# Side-chain replacements in a minibinder against MIX23

The target was protein MIX23 from Eucestoda.

Target sequence: MDSDIPCNDFLRFSKLLHTWRKSDDRINNELNAALPTASFAKSVDATKQCASFFAELSRLHKERFAAIKQCISSSSKRISDMKSQLETSPDSPDNEKIPVALRKEQLQLRQFQSELLDEEIIQNSALKVLYERCRDHYNNPAFDRFK

Starting binder sequence: MTIEEIAELARDILREMVRDIAEDGDYSDDSEDSLDAAVSEIAENAEDPVDAAKRFQEYFKKLSKKYQKRNISAFRELRYLLLLLKMIERMLEN

Predicted structure:
Amino acid sequence: MDSDIPCNDFLRFSKLLHTWRKSDDRINNELNAALPTASFAKSVDATKQCASFFAELSRLHKERFAAIKQCISSSSKRISDMKSQLETSPDSPDNEKIPVALRKEQLQLRQFQSELLDEEIIQNSALKVLYERCRDHYNNPAFDRFK
Amino acid sequence: MTIEEIAELARDILREMVRDIAEDGDYSDDSEDSLDAAVSEIAENAEDPVDAAKRFQEYFKKLSKKYQKRNISAFRELRYLLLLLKMIERMLEN
């Protein structure tokens, strides 16, 4: 995965994340194509395919989750730095601009945090689809929440 | 941005949402016509572009909760629209 996540450009990050989340659809479509209805799924190959789809989905979800957390951390750092500058240089001419920038960054942090909450919802939905299609072929502790 | 431009952005995202629901094979209580009418009503009642952005946000928050358990693709599209509306509101207030 590209480690150069645009955490300082929220619109660019949001577009990246929006497109990235559509990869769950690709995995679901590949799953549907690989596993016919339960009446036709009769081989050990279904077990191997389900394990492979679970691994791919898990890797994808881990990467997205890490990227959102990285941006939360980066935004929090920028907020801390701006607060520190106000405290250590109270008479600087640039201090008039810092409160506006700080407010902007605080709003962006709230948006990153909202994306994390949404990510939990989206990941749970994708994993549930995988569980329902693979329940007769493959078991994993991650599925326990759906049982 | 004008009220009408904000409304057209909302319509564009909603058309994509309806298309995504249909491609998933799901049923939607909301037709393109009913969503279009809702957008028009919000736009007509808004006092200015900032008010329009706020009113659209409230509407799409409710709609996203409706689709959260019904269709995750629709949920994703509506959450993205909400983010764009928040950014538009902020730009207009500056």
């Amino acid at each position: 995965m590209d480690s150069d996540i645009p955490c300082n450009d929220f619109l660019r990050f949001s577009k990246l994340l929006h497109t990235w989340r559509k990869s769950d659809d690709r995995i679901n479509n590949e799953l549907n194509a690989a596993l016919p209805t339960a009446s036709f799924a009769k081989s050990v190959d279904a077990t191997k395919q389900c394990a492979s789809f679970f691994a791919e989905l898990s890797r994808l979800h881990k990467e997205r989750f890490a990227a959102i957390k990285q941006c939360i951390s980066s935004s929090s750092k920028r907020i801390s730095d701006m607060k520190s500058q106000l405290e250590t240089s109270p008479d600087s001419p640039d201090n008039e601009k810092i409160p506006v920038a700080l407010r902007k960054e605080q709003l962006q942090l709230r948006q990153f945090q909202s994306e994390l909450l949404d990510e939990e919802i989206i990941q749970n939905s994708a994993l549930k689809v995988l569980y329902e299609r693979c329940r007769d072929h493959y078991n994993n502790p991650a599925f326990d929440r759906f049982k | 941005m004008t009220i009408e431009e904000i409304a057209e952005l909302a319509r564009d995202i909603l058309r994509e949402m309806v298309r995504d629901i249909a491609e998933d094979g799901d049923y939607s209580d909301d037709s393109e016509d009913s969503l279009d009418a809702a957008v028009s009503e919000i736009a007509e009642n808004a006092e200015d572009p900032v008010d329009a952005a706020k009113r659209f946000q409230e509407y799409f928050k409710k709609l996203s909760k409706k689709y959260q358990k019904r269709n995750i693709s629709a949920f994703r599209e509506l959450r993205y629209l909400l983010l764009l509306l928040k950014m538009i509101e902020r730009m207009l207030e500056n």

Nothing was measured in a laboratory: all structures and effects on binding were computed predictions.

## Round 1: Glu77Leu + Lys86Ser

Glu77Leu + Lys86Ser was expected to reduce affinity greatly relative to the starting design, the first incumbent. In binder helix 4, Glu77 had hydrogen-bonded to target His18 and formed a salt bridge with target Lys22, while Lys86 had only grazed target Gln111. The variant could not be placed reliably. Leucine's inability to make polar bonds was a plausible cause, though neither replacement was tested alone.

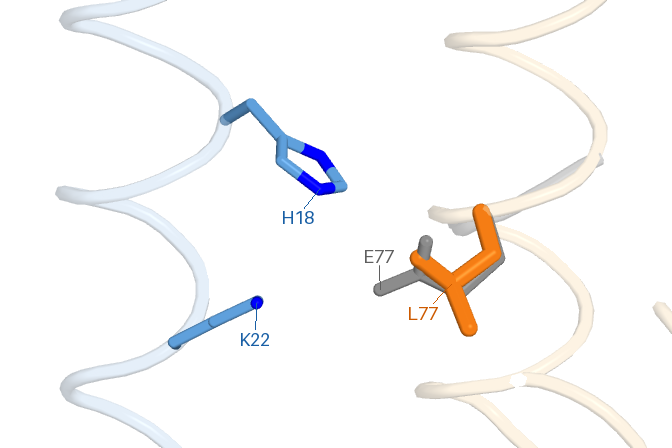
Glu77Leu overlaid on the incumbent's pose, with the old side chain gray, the new one orange, and target His18 and Lys22 blue. Each close-up shows one of several predicted models, with close polar atoms joined by dashes; only those that persist from model to model count as bonds in the text.

## Round 2: Ile13Gln + Asn45Asp

Ile13Gln + Asn45Asp was also expected to reduce affinity sharply. Neither binder residue, in helices 1 and 2 respectively, had touched the target steadily, so contacts did not explain why the binding mode became uncertain. Exchanging a hydrophobic isoleucine for polar glutamine may have disturbed the binder's own packing.

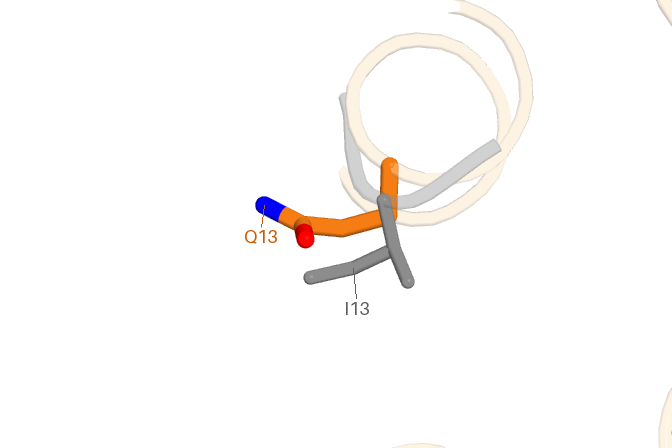
Ile13Gln overlaid on the incumbent's pose, with no target residue near enough to draw.

## Round 3: Tyr80Glu

A large reduction in affinity was expected from Tyr80Glu. The tyrosine, in binder helix 4, had rested against target Ser14, Lys15 and His18, and no dependable complex emerged without it. Any attraction between glutamate and target Lys15 apparently could not make up for the broad ring.

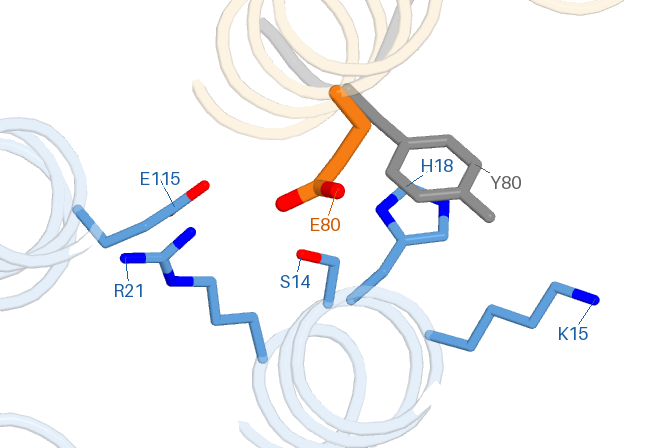
Tyr80Glu overlaid on the incumbent's pose beside target Ser14, Lys15 and His18.

## Round 4: Gln68Leu + Arg76Trp

Together, Gln68Leu + Arg76Trp were expected to reduce affinity severely. Gln68 in binder helix 3 had touched target Ile121. Arg76 in helix 4 had lain against target Arg21 and Ile122 while forming a salt bridge with Asp25. The variant's placement was unresolved. Bulky, neutral tryptophan could not have kept that charge pair, although the leucine may also have contributed.

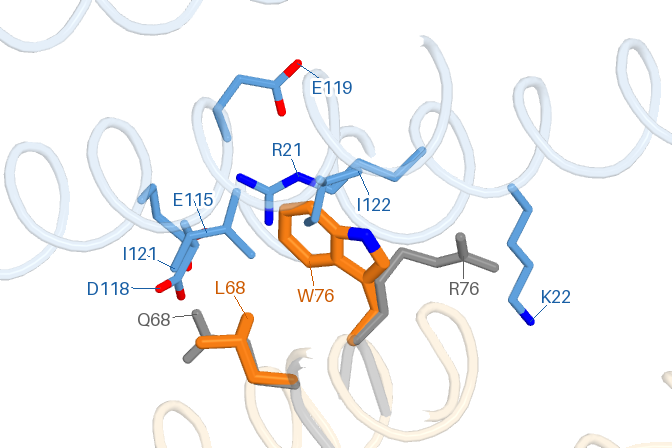
Gln68Leu + Arg76Trp overlaid on the incumbent's pose near target Arg21, Ile121 and Ile122.

## Round 5: Arg79Tyr + Tyr80Phe

With Arg79Tyr + Tyr80Phe, expected affinity was greatly reduced. Binder Arg79 had made a hydrogen bond to target Ser114 and a salt bridge with target Asp118. Tyrosine removed that positive charge, while phenylalanine kept the neighbouring ring but lacked its hydroxyl. The lost charge seemed the likelier cause, but no trustworthy complex was available to inspect.

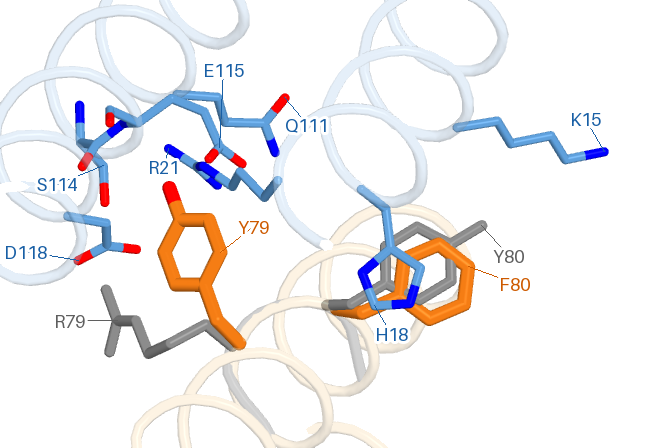
Arg79Tyr + Tyr80Phe overlaid on the incumbent's pose near target His18, Ser114 and Asp118.

## Round 6: Arg79Lys + Lys86Gly

Arg79Lys + Lys86Gly was expected to reduce affinity steeply, and left the binder's orientation unclear. Lysine preserved the charge at position 79 but lacked arginine's branched, hydrogen-bonding tip, which may have suited target Ser114 and Asp118. Glycine could also have loosened binder helix 4. These effects could not be separated.

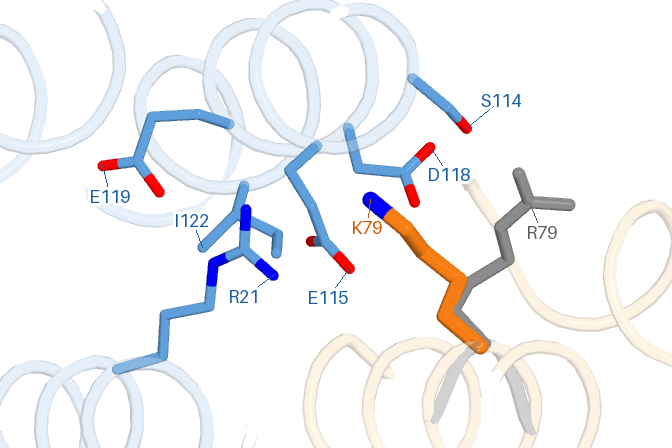
Arg79Lys overlaid on the incumbent's pose beside target Ser114 and Asp118.

## Round 7: Met91Glu

Met91Glu was expected to enhance affinity, and the variant became the incumbent. Neither side chain at this position, late in binder helix 4, touched the target steadily, so direct contacts did not explain the gain. Longer-range attraction to target Lys104 was one possibility.

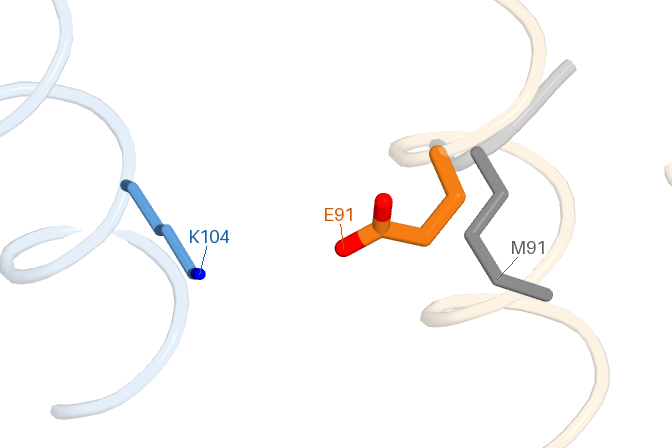
Met91Glu shown with target Lys104.

## Round 8: Glu16Leu

Against the new incumbent, Glu16Leu was expected to reduce affinity greatly. In that incumbent, Glu16 of binder helix 1 had formed a salt bridge with target Lys22. Uncharged leucine gave no reliable arrangement, suggesting that this charge pair helped position the binder.

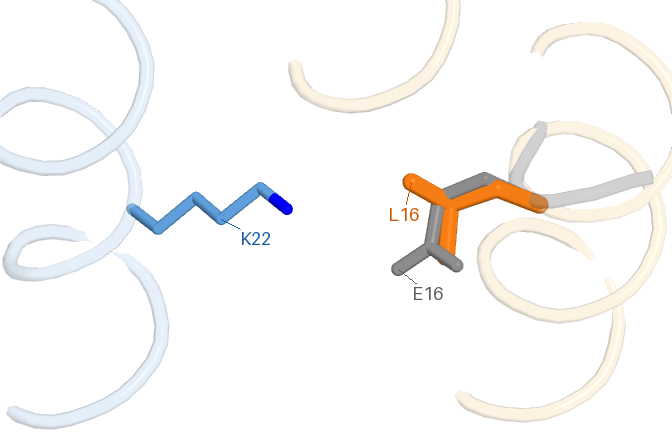
Glu16Leu overlaid on the incumbent's pose beside target Lys22.

## Round 9: Ser73Lys + Leu83Lys

Enhanced affinity was expected from Ser73Lys + Leu83Lys, and both helix 4 replacements joined Glu91 in the incumbent. Binder Ser73 had only brushed target Asp25, whereas Lys73 packed against it. Binder Leu83 had touched target Phe10, Ser14 and Glu115. Lys83 lay along target Phe10, Ser114 and Glu115, made a backbone hydrogen bond with Gln111, and formed salt bridges with Glu115 and Asp118.

Lysine probably suited this mixed surface because its carbon chain could pack while its charged tip reached the acids, though neither replacement could be credited alone. Elsewhere, binder Lys86 settled against target Gln111, and binder Phe75 lost its packing with target Asp118.

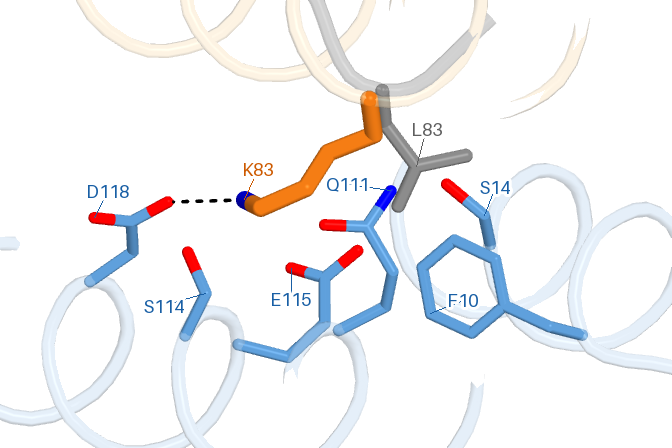
Leu83Lys among target Phe10, Gln111, Glu115 and Asp118.

## Round 10: Lys73Arg + Arg76Ala

Lys73Arg + Arg76Ala was expected to reduce affinity sharply. Both binder positions had contacted target Asp25, with Arg76 supplying the salt bridge. No well-defined complex resulted, suggesting that an arginine one helical turn away could not stand in for Arg76.

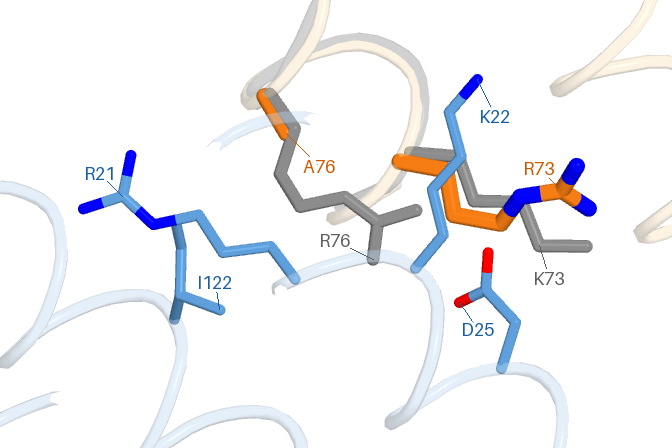
Lys73Arg + Arg76Ala overlaid on the incumbent's pose near target Arg21, Asp25 and Ile122.

## Round 11: Arg76Gln + Lys86Ala

For Arg76Gln + Lys86Ala, the expected reduction in affinity was large. Binder Gln76 still touched target Ile122 but lost the Arg21 packing and Asp25 salt bridge. Binder Ala86 scarcely reached target Gln111, where lysine had packed against both it and Leu107. Binder Lys73 now paired with target Asp25, evidently without making up the loss, and binder Asp24 came close to that same acid, a possible repulsion.

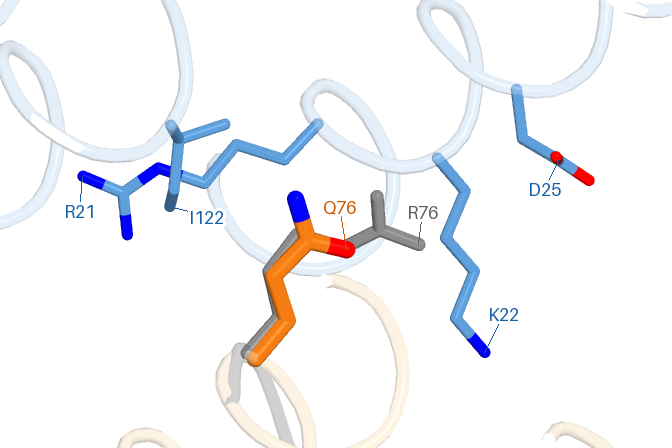
Arg76Gln beside target Arg21, Asp25 and Ile122.

## Round 12: Arg76Asn

On its own, Arg76Asn was expected to reduce affinity greatly, and the binder could not be confidently positioned. Short, neutral asparagine offered neither the charge for target Asp25 nor the length that had met Arg21 and Ile122. This supported the inference that losing Arg76 had also hurt the tryptophan, alanine and glutamine variants.

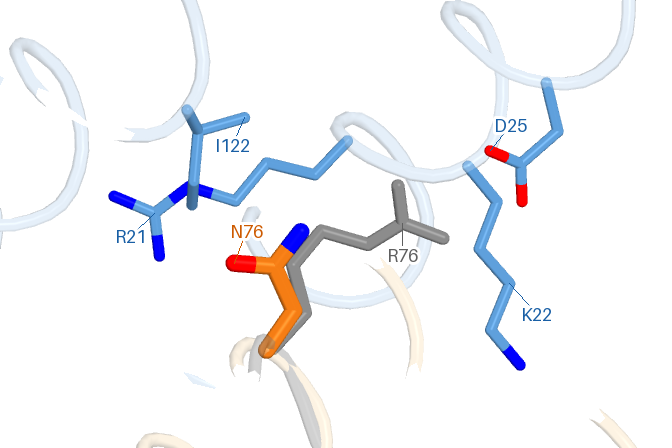
Arg76Asn overlaid on the incumbent's pose near target Arg21, Asp25 and Ile122.

## Round 13: Tyr80Leu

Tyr80Leu was expected to reduce affinity severely and gave no dependable binding geometry. Leucine was hydrophobic but lacked the flat ring that had covered target Ser14, Lys15 and His18. Alongside the glutamate result, this suggested a preference for tyrosine's shape. The hydroxyl's role stayed open, since phenylalanine had been tried only in a pair.

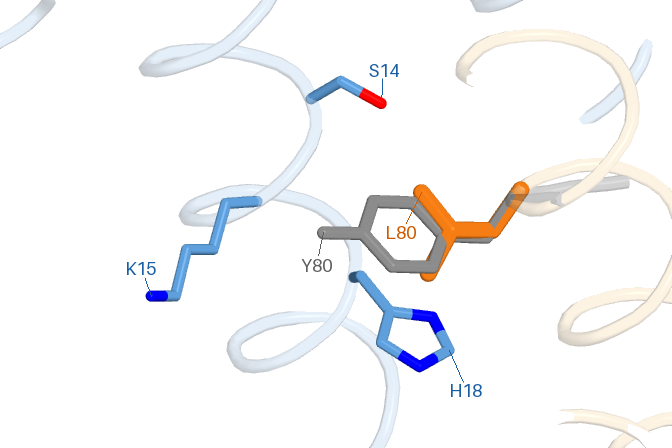
Tyr80Leu overlaid on the incumbent's pose beside target Ser14, Lys15 and His18.

## Round 14: Gln68His + Phe75Trp

Gln68His + Phe75Trp was expected to leave affinity about unchanged, so the incumbent stayed. Binder His68 touched target Ile121 as glutamine had. Binder Trp75 retained the packing against target Ile121 and Ile122 and also reached Asp118, while binder Lys83 came near the like-charged target Arg21. The patch seemed to accommodate a larger ring without net benefit.

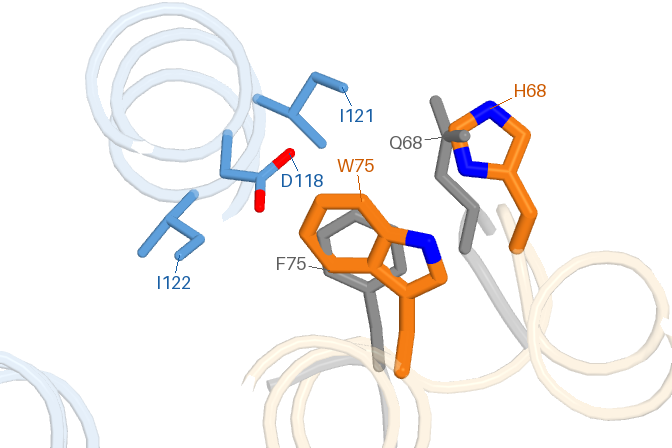
Gln68His + Phe75Trp beside target Asp118, Ile121 and Ile122.

## Round 15: Lys86Asn + Asn94Tyr

Little change in affinity was expected from Lys86Asn + Asn94Tyr, and the pair was not retained. Binder Asn86 kept contact with target Gln111 but not Leu107. Tyr94, at the binder's tail, just grazed target Arg103, and binder Lys83 gained a hydrogen bond to target Ser114. A charge at position 86 appeared dispensable, at least in this combination.

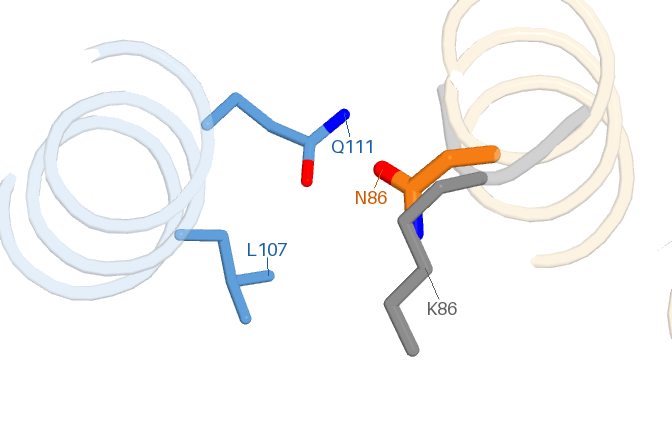
Lys86Asn beside target Leu107 and Gln111.

## Round 16: Lys73Asn

Lys73Asn was expected to reduce affinity greatly. The shorter side chain hardly reached target Asp25. Binder Arg76 also lost its salt bridge with that residue and its packing against target Ile122, leaning on target Lys22 instead, while binder Lys86 no longer packed against target Gln111. Lys73 may have helped hold Arg76 in place, although the starting design had made that bridge with serine at position 73.

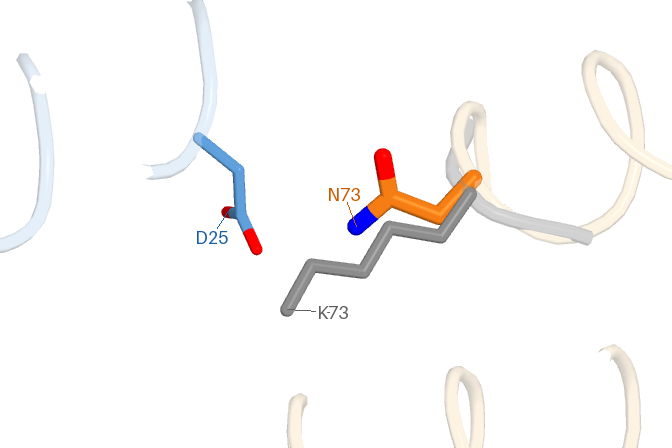
Lys73Asn beside target Asp25.

## The resulting design

The best design carried Ser73Lys + Leu83Lys + Met91Glu, which together were expected to enhance affinity greatly over the start.

Final binder sequence: MTIEEIAELARDILREMVRDIAEDGDYSDDSEDSLDAAVSEIAENAEDPVDAAKRFQEYFKKLSKKYQKRNIKAFRELRYLLKLLKMIERELEN

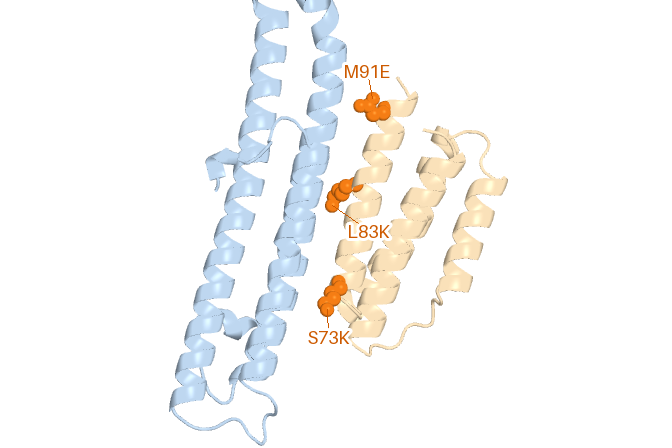
The whole final complex, with the target pale blue, the binder pale orange, and Ser73Lys, Leu83Lys and Met91Glu as orange spheres.

## What MIX23 wanted from a binder

The predictions favored an interface carried by binder helix 4, with long, positive side chains facing the target's acids: Lys73 and Arg76 at Asp25, Arg79 at Asp118, and Lys83 at Glu115 and Asp118. They also favored binder glutamates at position 16, near target Lys22, at 77, against target His18, and at 91, which made no steady contact.

For packing, the preferred design kept Tyr80 against target Ser14, Lys15 and His18. Hydrophobic binder residues flanked it, with Ile72 and Phe75 around target Ile122 and Met87 against target Phe10, Leu11 and Leu107, although positions 72 and 87 were never varied. Binder positions 68, 75, 86 and 94 tolerated some change.

The predictions argued most directly against shortening and neutralizing binder Lys73 or Arg76, removing the ring of Tyr80, or making Glu16 hydrophobic. Replacements at binder positions 13, 45, 77 and 79 were also disfavored, but only in pairs, which left their individual costs uncertain.